# Fitting a minibinder to a helical patch on a histidine kinase

The binder covers a patch on a histidine kinase from Bacillota, formed by two helical stretches and the loop between them. The patch combines aliphatic and aromatic side chains with several acidic ones. All structures here are computed, and every verdict on binding comes from a prediction of the interface rather than a measurement.

Target sequence: MKELALHILDILHNSITAGATLVEVTVVEDTMEDVLEFSITDNGKGMSPEFVQKVIDPFTTSRTTRKVGLGIPLLKQAAEECGGGLSVESEVGVGTTVTARFVHSHIDRQPLGDMAETMHGVMTSFENVDFVYTHTVDGNTFSMDTREIKKILGGVPLNAPEVLLWLLEYLRDGENSVQIGGCSI

Starting binder: QPLSPEERFEFLRSAVRVLARQYRKEGGKASDETVEALIRDARENAKDPEGKTFKDYLAILKAQ

Predicted starting complex, target first:
Amino acid sequence: MKELALHILDILHNSITAGATLVEVTVVEDTMEDVLEFSITDNGKGMSPEFVQKVIDPFTTSRTTRKVGLGIPLLKQAAEECGGGLSVESEVGVGTTVTARFVHSHIDRQPLGDMAETMHGVMTSFENVDFVYTHTVDGNTFSMDTREIKKILGGVPLNAPEVLLWLLEYLRDGENSVQIGGCSI
Amino acid sequence: QPLSPEERFEFLRSAVRVLARQYRKEGGKASDETVEALIRDARENAKDPEGKTFKDYLAILKAQ
Repeated sequence: MKELALHILDILHNSITAGATLVEVTVVEDTMEDVLEFSITDNGKGMSPEFVQKVIDPFTTSRTTRKVGLGIPLLKQAAEECGGGLSVESEVGVGTTVTARFVHSHIDRQPLGDMAETMHGVMTSFENVDFVYTHTVDGNTFSMDTREIKKILGGVPLNAPEVLLWLLEYLRDGENSVQIGGCSI
Repeated sequence: QPLSPEERFEFLRSAVRVLARQYRKEGGKASDETVEALIRDARENAKDPEGKTFKDYLAILKAQ
């Protein structure tokens, strides 16, 4: 994959397939600790401990594990190659959290990529699912919650043409607001 | 978590600017003075969680 945002998109689709109604995406870049970490948390159906092991292990991949664990082994490999790792915490009836960590300055680390476009795409394609997106770079934070956005839209749907334009610009402005002078190396 | 008045203003100001730009591209008349007046209205409106929404500002601009 060319960027981490594409991995995140795969994990977001896992949450949708799990029947989630709320998906939380958190991206933290800490240049002092040299960490890039992201988590995707959903309130979908969840997984048993045995099934979690199957979705993490590429050698036990089945049609069922591919359907609910899209891209997990690839993301785990990408994180481990960059001095980090991947964890999955899940409970049946509660939901799932996928966390990936990278050494921020690692020379082989893929760029984070276009998170504004990624979040715009899922928010507008899965209008009946709510998303919370938070991106922190050192001391700067951008956060967006579609539940609150829907309230202030006053009943205009997220996929209305005027909202599509506004939402993408809002996400791009938010992403720009957390960038600190080339800290994303 | 509910939007603060400041977050609500930032949302509404952004919405007014984007909507006005789109309206102008479609041949509409929205002067800079009109846009600034709507932004001032959005600032006061943001103090009221039951105030004007994106939908309301869209309707105001389309009525220009």

Residues numbered up to 64 belong to the binder, and higher numbers to the target. The binder's first helix runs across Ile149, Ile152, Trp166 and Glu169, while its third helix meets Leu153, Val156 and Glu162. Each mutant is built from, and compared with, the best design so far, called the reference.

## R8Y/F54Y

The R8Y/F54Y mutant ranks far worse and cannot be placed reliably on the target. In the reference, Arg8 rests against Ile152, and Phe54 sits among Leu153, Glu162, Val163 and Trp166. A hydroxyl may be hard to accommodate in that largely nonpolar hollow, but either tyrosine could be responsible.

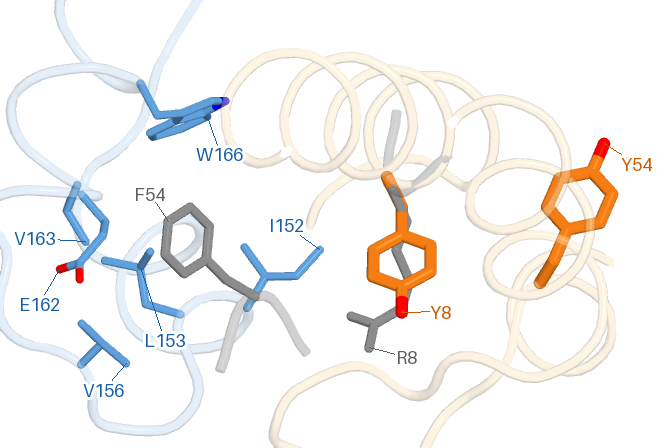
R8Y/F54Y laid onto the reference pose near Ile152, Leu153 and Trp166, with old side chains gray, new ones orange and target residues blue. Only one of the repeated predictions is pictured each time, with dashes for its possible hydrogen bonds; the text goes by what most predictions agree on, which may be fewer bonds.

## Q22M

With Q22M, the modelled interface deteriorates. Gln22 in the first helix touches Leu165. Methionine keeps that contact and adds Glu162, which the binder's Leu58 stops touching. A polar amide may suit this spot beside an acid better than a nonpolar chain does.

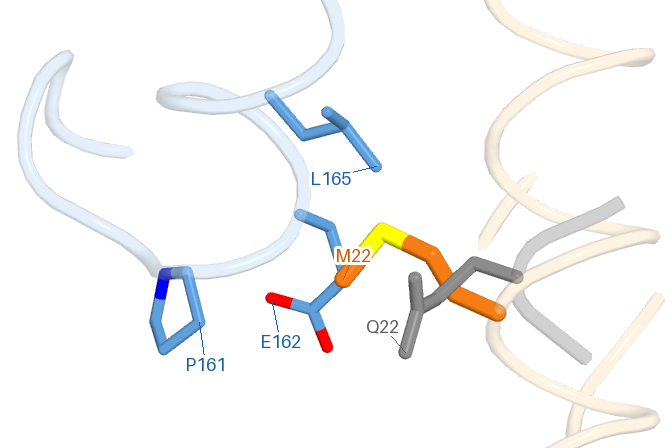
Q22M beside the target's Pro161, Glu162 and Leu165.

## L3Y/V18P

L3Y/V18P is expected to reduce affinity. In the N-terminal loop, Leu3 touches only Glu148, whereas tyrosine also reaches Ile149 and Ile152 and hydrogen-bonds to the Asp145 backbone. Pro18 keeps valine's contact with Trp166 but loses Glu169, and the Arg21 salt bridge to Glu169 disappears. Proline lacks the backbone NH that a helix needs, making it the likelier cause.

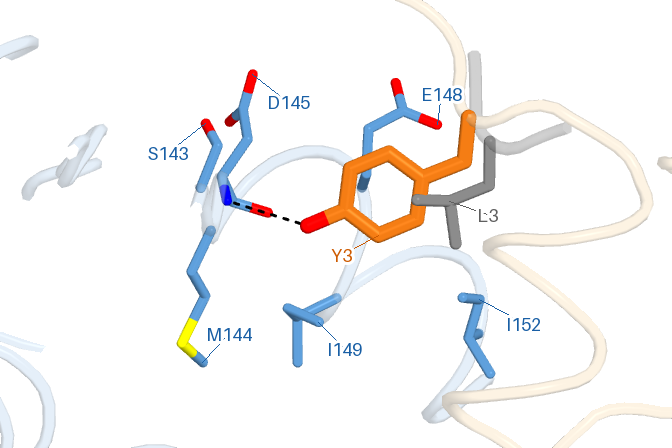
L3Y with the target's Asp145, Glu148, Ile149 and Ile152.

## L3K/V18K

The pair L3K/V18K ranks far worse, leaving no dependable model of the complex. Leu3 and Val18 lie against Glu148 and Glu169 respectively, so lysines might seem complementary. However, Val18 also covers Trp166, where a charge could be costly. The two effects cannot be separated.

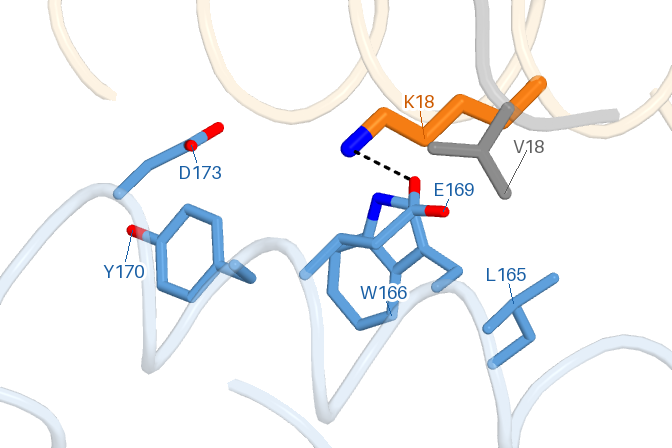
V18K near the target's Leu165, Trp166 and Glu169.

## R8K/A15I

R8K/A15I makes the modelled interface deteriorate. Lys8 fails to hold arginine's contact with Ile152, and the binder's Leu12 loses that residue too. Ile15 presses against Trp166, which alanine only grazes. Lost coverage of Ile152 or crowding at position 15 could explain the decline.

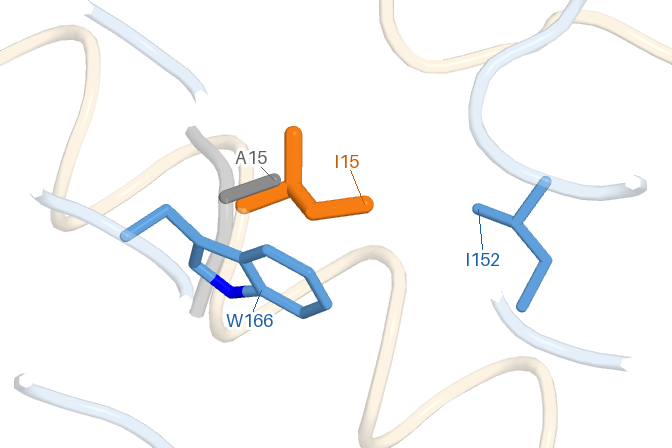
A15I beside the target's Ile152 and Trp166.

## Q1Y/F54N

The Q1Y/F54N mutant ranks worse. Position 1 only brushes the target with either side chain. Asn54 retains the backbone hydrogen bond to Ile152 and the contact with Leu153, but gives up Glu162, Val163 and Trp166, and the binder shifts. A small polar group probably fills this hollow poorly.

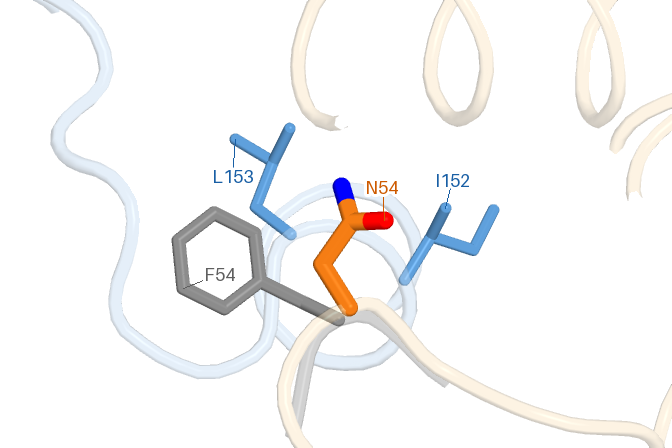
F54N with Ile152 and Leu153, the old binder laid onto the new pose.

## S14R/Q22R

Affinity is predicted to fall with S14R/Q22R. Arg14 trades serine's hydrogen bond to Trp166 for contact with Tyr170 and a salt bridge to Asp173. Arg22 leaves Leu165 for Pro161. The new salt bridge evidently does not outweigh the pair's costs.

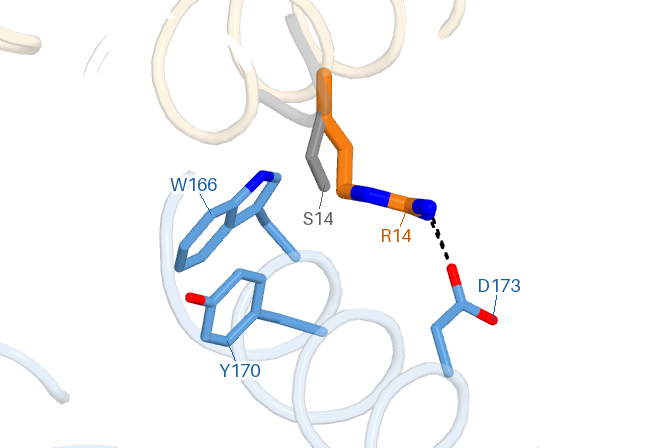
S14R with the target's Trp166, Tyr170 and Asp173.

## A15E

A15E alone ranks far worse, and the prediction no longer settles on a trustworthy pose. Ala15 sits on the first helix, just within reach of Trp166. Glutamate probably forces both bulk and charge into a tight nonpolar space, on a target that is already acidic.

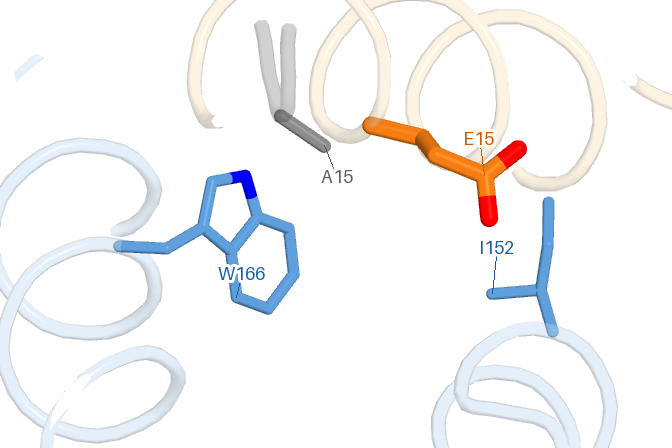
A15E laid onto the reference pose, near Ile152 and Trp166.

## L3Y

On its own, L3Y leaves the ranking essentially unchanged and is not kept. Tyrosine again extends leucine's reach from Glu148 to Asp145, Ile149 and Ile152, so additional contacts need not bring a benefit. This result also points to proline as the liability in L3Y/V18P.

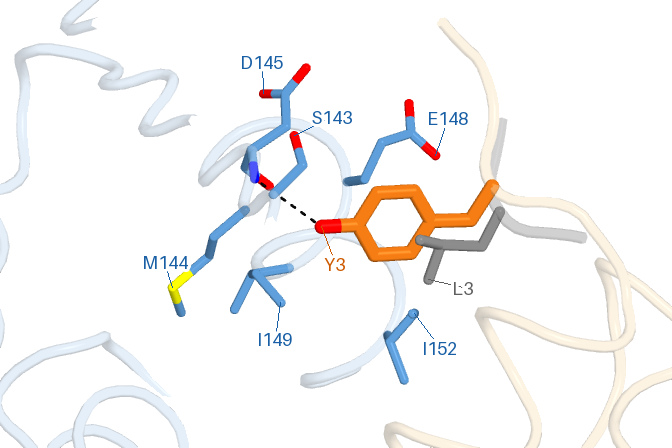
L3Y alongside the target's Asp145, Glu148, Ile149 and Ile152.

## R8M/Q22G

With R8M/Q22G, the modelled interface deteriorates sharply, and no credible pose emerges. Methionine replaces the arginine lying against Ile152. Glycine removes the side chain touching Leu165 and tends to destabilize helices. Either could contribute.

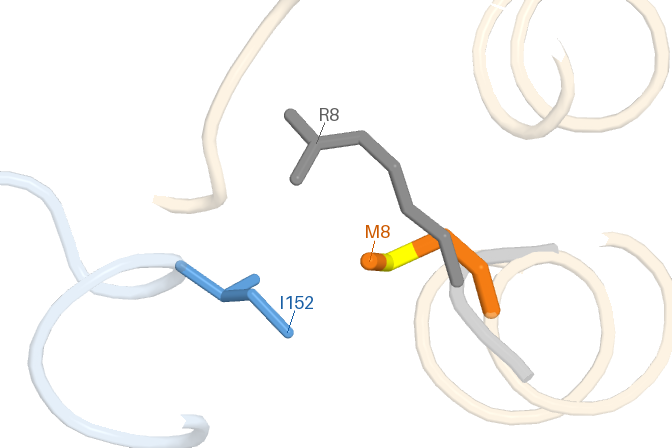
R8M beside the target's Ile152.

## F11L

F11L is expected to enhance affinity and becomes the reference. Phe11, in the first helix, contacts Ile149, Ile152 and Trp166. Leucine keeps Ile149 and Trp166 and exchanges Ile152 for Tyr170, while the binder's Ala15 settles against Trp166. The smaller hydrophobic side chain may let the helix sit closer to these aromatic rings.

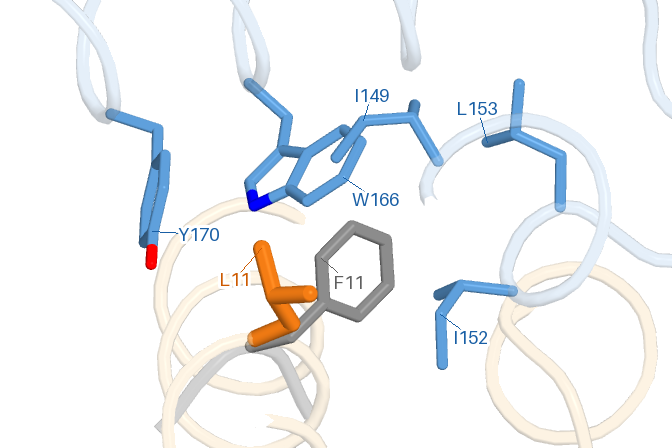
F11L among the target's Ile149, Ile152, Trp166 and Tyr170.

## S14H/L58M

The modelled interface improves with S14H/L58M, and both replacements join Leu11 in the reference. His14 gives up serine's hydrogen bond to Trp166, stays against Tyr170 and hydrogen-bonds to Asp173. Met58 only skims Val156 and Glu162, where leucine lay against Glu162, and the Lys62 salt bridge to that acid is lost. Histidine's polar ring plausibly suits its aromatic and acidic neighbours, though its contribution is not isolated.

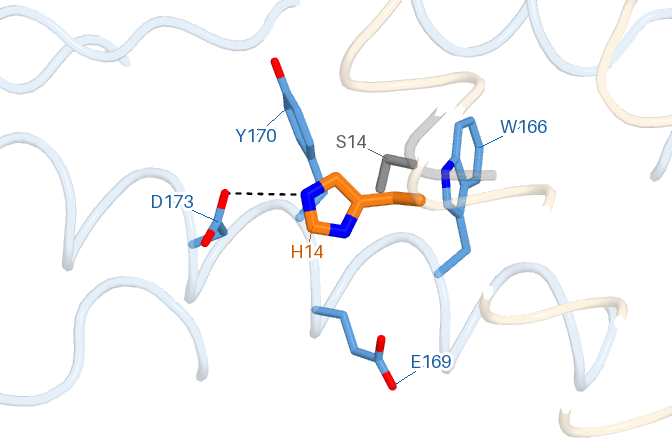
S14H with the target's Trp166, Tyr170 and Asp173.

## L3F/F54L

L3F/F54L ranks far worse. Phe3 adds Ile149 to leucine's contacts with Glu148 and Ile152. Leu54 keeps the backbone bond to Ile152 and touches Leu153, but loses Glu162, Val163 and Trp166, while Gln22 lets go of Glu162 and Leu165. Since an aromatic residue was tolerated at position 3 earlier, position 54 is the stronger suspect.

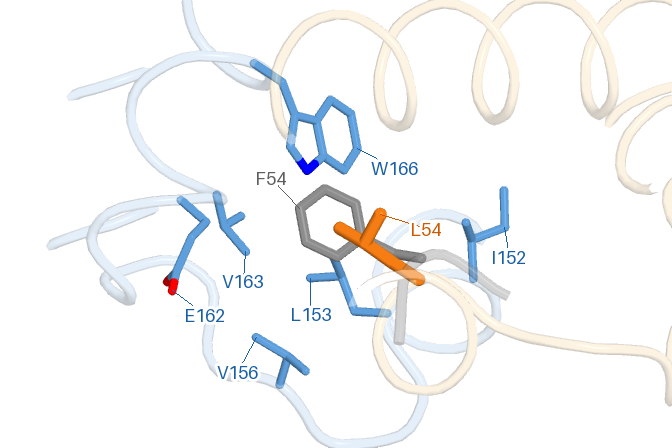
F54L with the target's Leu153, Glu162, Val163 and Trp166.

## R8E/L19I

A large drop in affinity is predicted for R8E/L19I. Glu8 still touches Ile152 but reverses the charge facing an acidic target. Ile19 loses leucine's contact with Glu162 and merely grazes Val156. The binder shifts, with Leu11 leaving Tyr170, and either replacement could drive that movement.

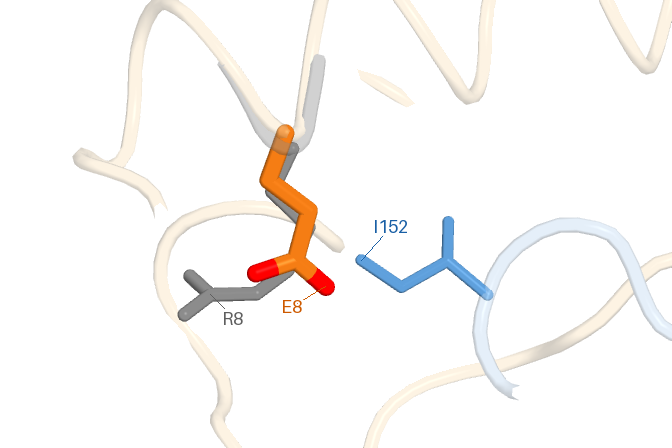
R8E beside Ile152, the old binder laid onto the new pose.

## T53S/K55E

T53S/K55E causes a marked deterioration of the modelled interface. In the reference, Thr53 meets Gly154, while Lys55 contacts Gly154 and Val156 and forms a backbone hydrogen bond with Leu153. Neither new residue stays in touch with the target, and the pose moves. The start of the third helix seems to help position the binder against the target's loop.

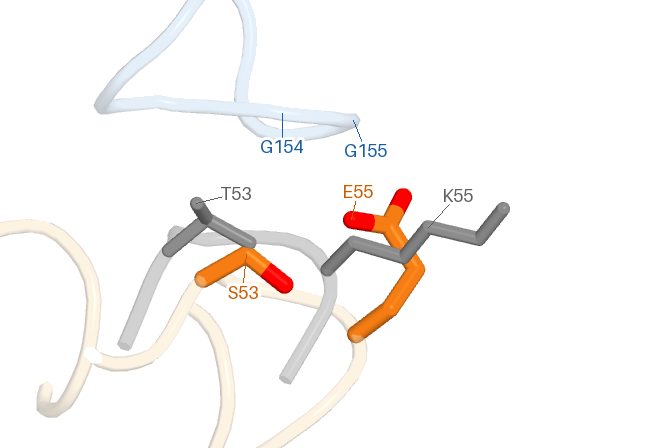
T53S/K55E near Gly154 and Gly155, the old binder laid onto the new pose.

## E33K/M58L

The E33K/M58L mutant ranks worse. Position 33, in the second helix, makes no lasting target contact with either charge. Restoring Leu58 removes methionine's faint touch on Val156 and Glu162. These small changes do not clearly explain the result.

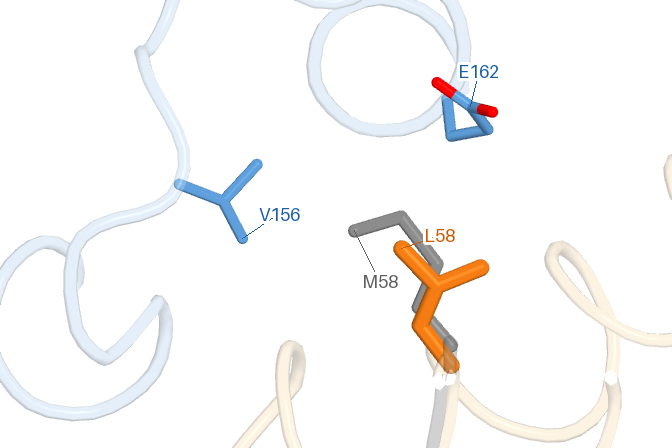
M58L near the target's Val156 and Glu162.

## V18N/F54I

V18N/F54I ranks better, and both replacements are carried forward. Asn18 loses valine's contact with Leu165, stays against Trp166 and hydrogen-bonds to Glu169. Ile54 gives up Glu162 and Val163 but keeps the backbone bond to Ile152 and nestles against Ile152, Leu153 and Trp166. His14 gains a hydrogen bond to Trp166, and Gln22 one to the Glu162 backbone.

Unlike asparagine or leucine at position 54, isoleucine preserves the Trp166 contact. That may matter, although the gain belongs to the pair.

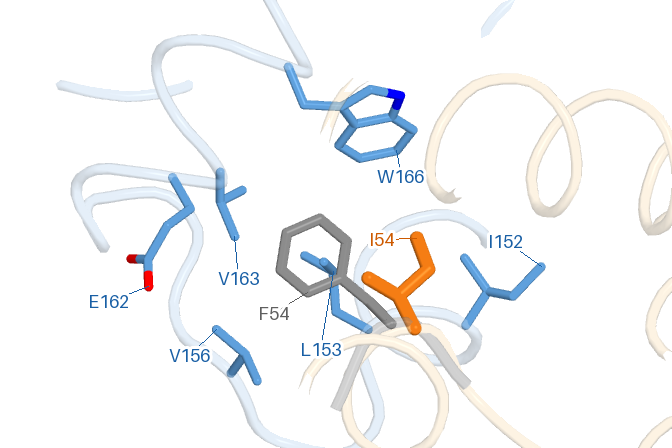
F54I with the target's Ile152, Leu153 and Trp166.

## A15V/K55H

A15V/K55H ranks far worse and yields no reliable placement. Ala15 lies directly against Trp166 in the reference, so valine may crowd it. Histidine replaces the lysine that touches Val156 and bonds through its backbone to Leu153. Either change could unsettle the binder.

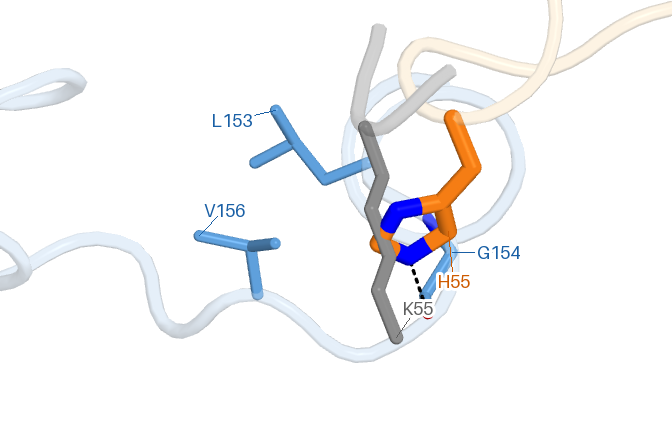
K55H near the target's Leu153, Gly154 and Val156.

## The resulting binder

The best design carries F11L/S14H/V18N/F54I/L58M. It ranks far better than the start, and its interface is predicted with confidence.

Final binder: QPLSPEERFELLRHAVRNLARQYRKEGGKASDETVEALIRDARENAKDPEGKTIKDYMAILKAQ

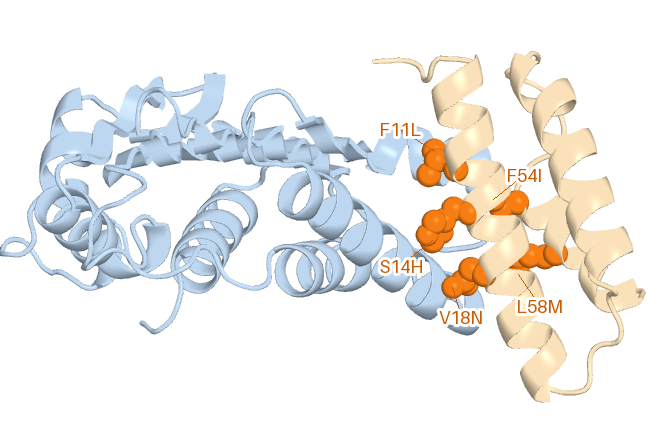
The final complex, with the target pale blue, the binder pale orange and side chains that differ from the start shown as orange spheres.

## What this target wants

The predictions favor compact hydrophobic side chains over the target's Ile149, Ile152, Leu153 and Trp166. Leucine at binder position 11 has the clearest support, because it improves the design on its own. Position 15 fares best as alanine. Position 54 appears to need a nonpolar side chain that reaches Trp166, as isoleucine and phenylalanine do.

Around this core, the favored design meets the target's acids with polar partners: His14 with Asp173, Asn18 and Arg21 with Glu169, and Gln22 and Lys62 with Glu162. Arg8 covers Ile152, while Thr53, Lys55 and Met58 line the target's loop, held by backbone hydrogen bonds from positions 54 and 55.

The predictions argue most directly against glutamate at 15 and methionine at 22. They also disfavor proline at 18 and changes to Arg8 or Lys55, though that evidence comes from paired replacements. Extra contacts from a tyrosine at position 3 bring no predicted gain.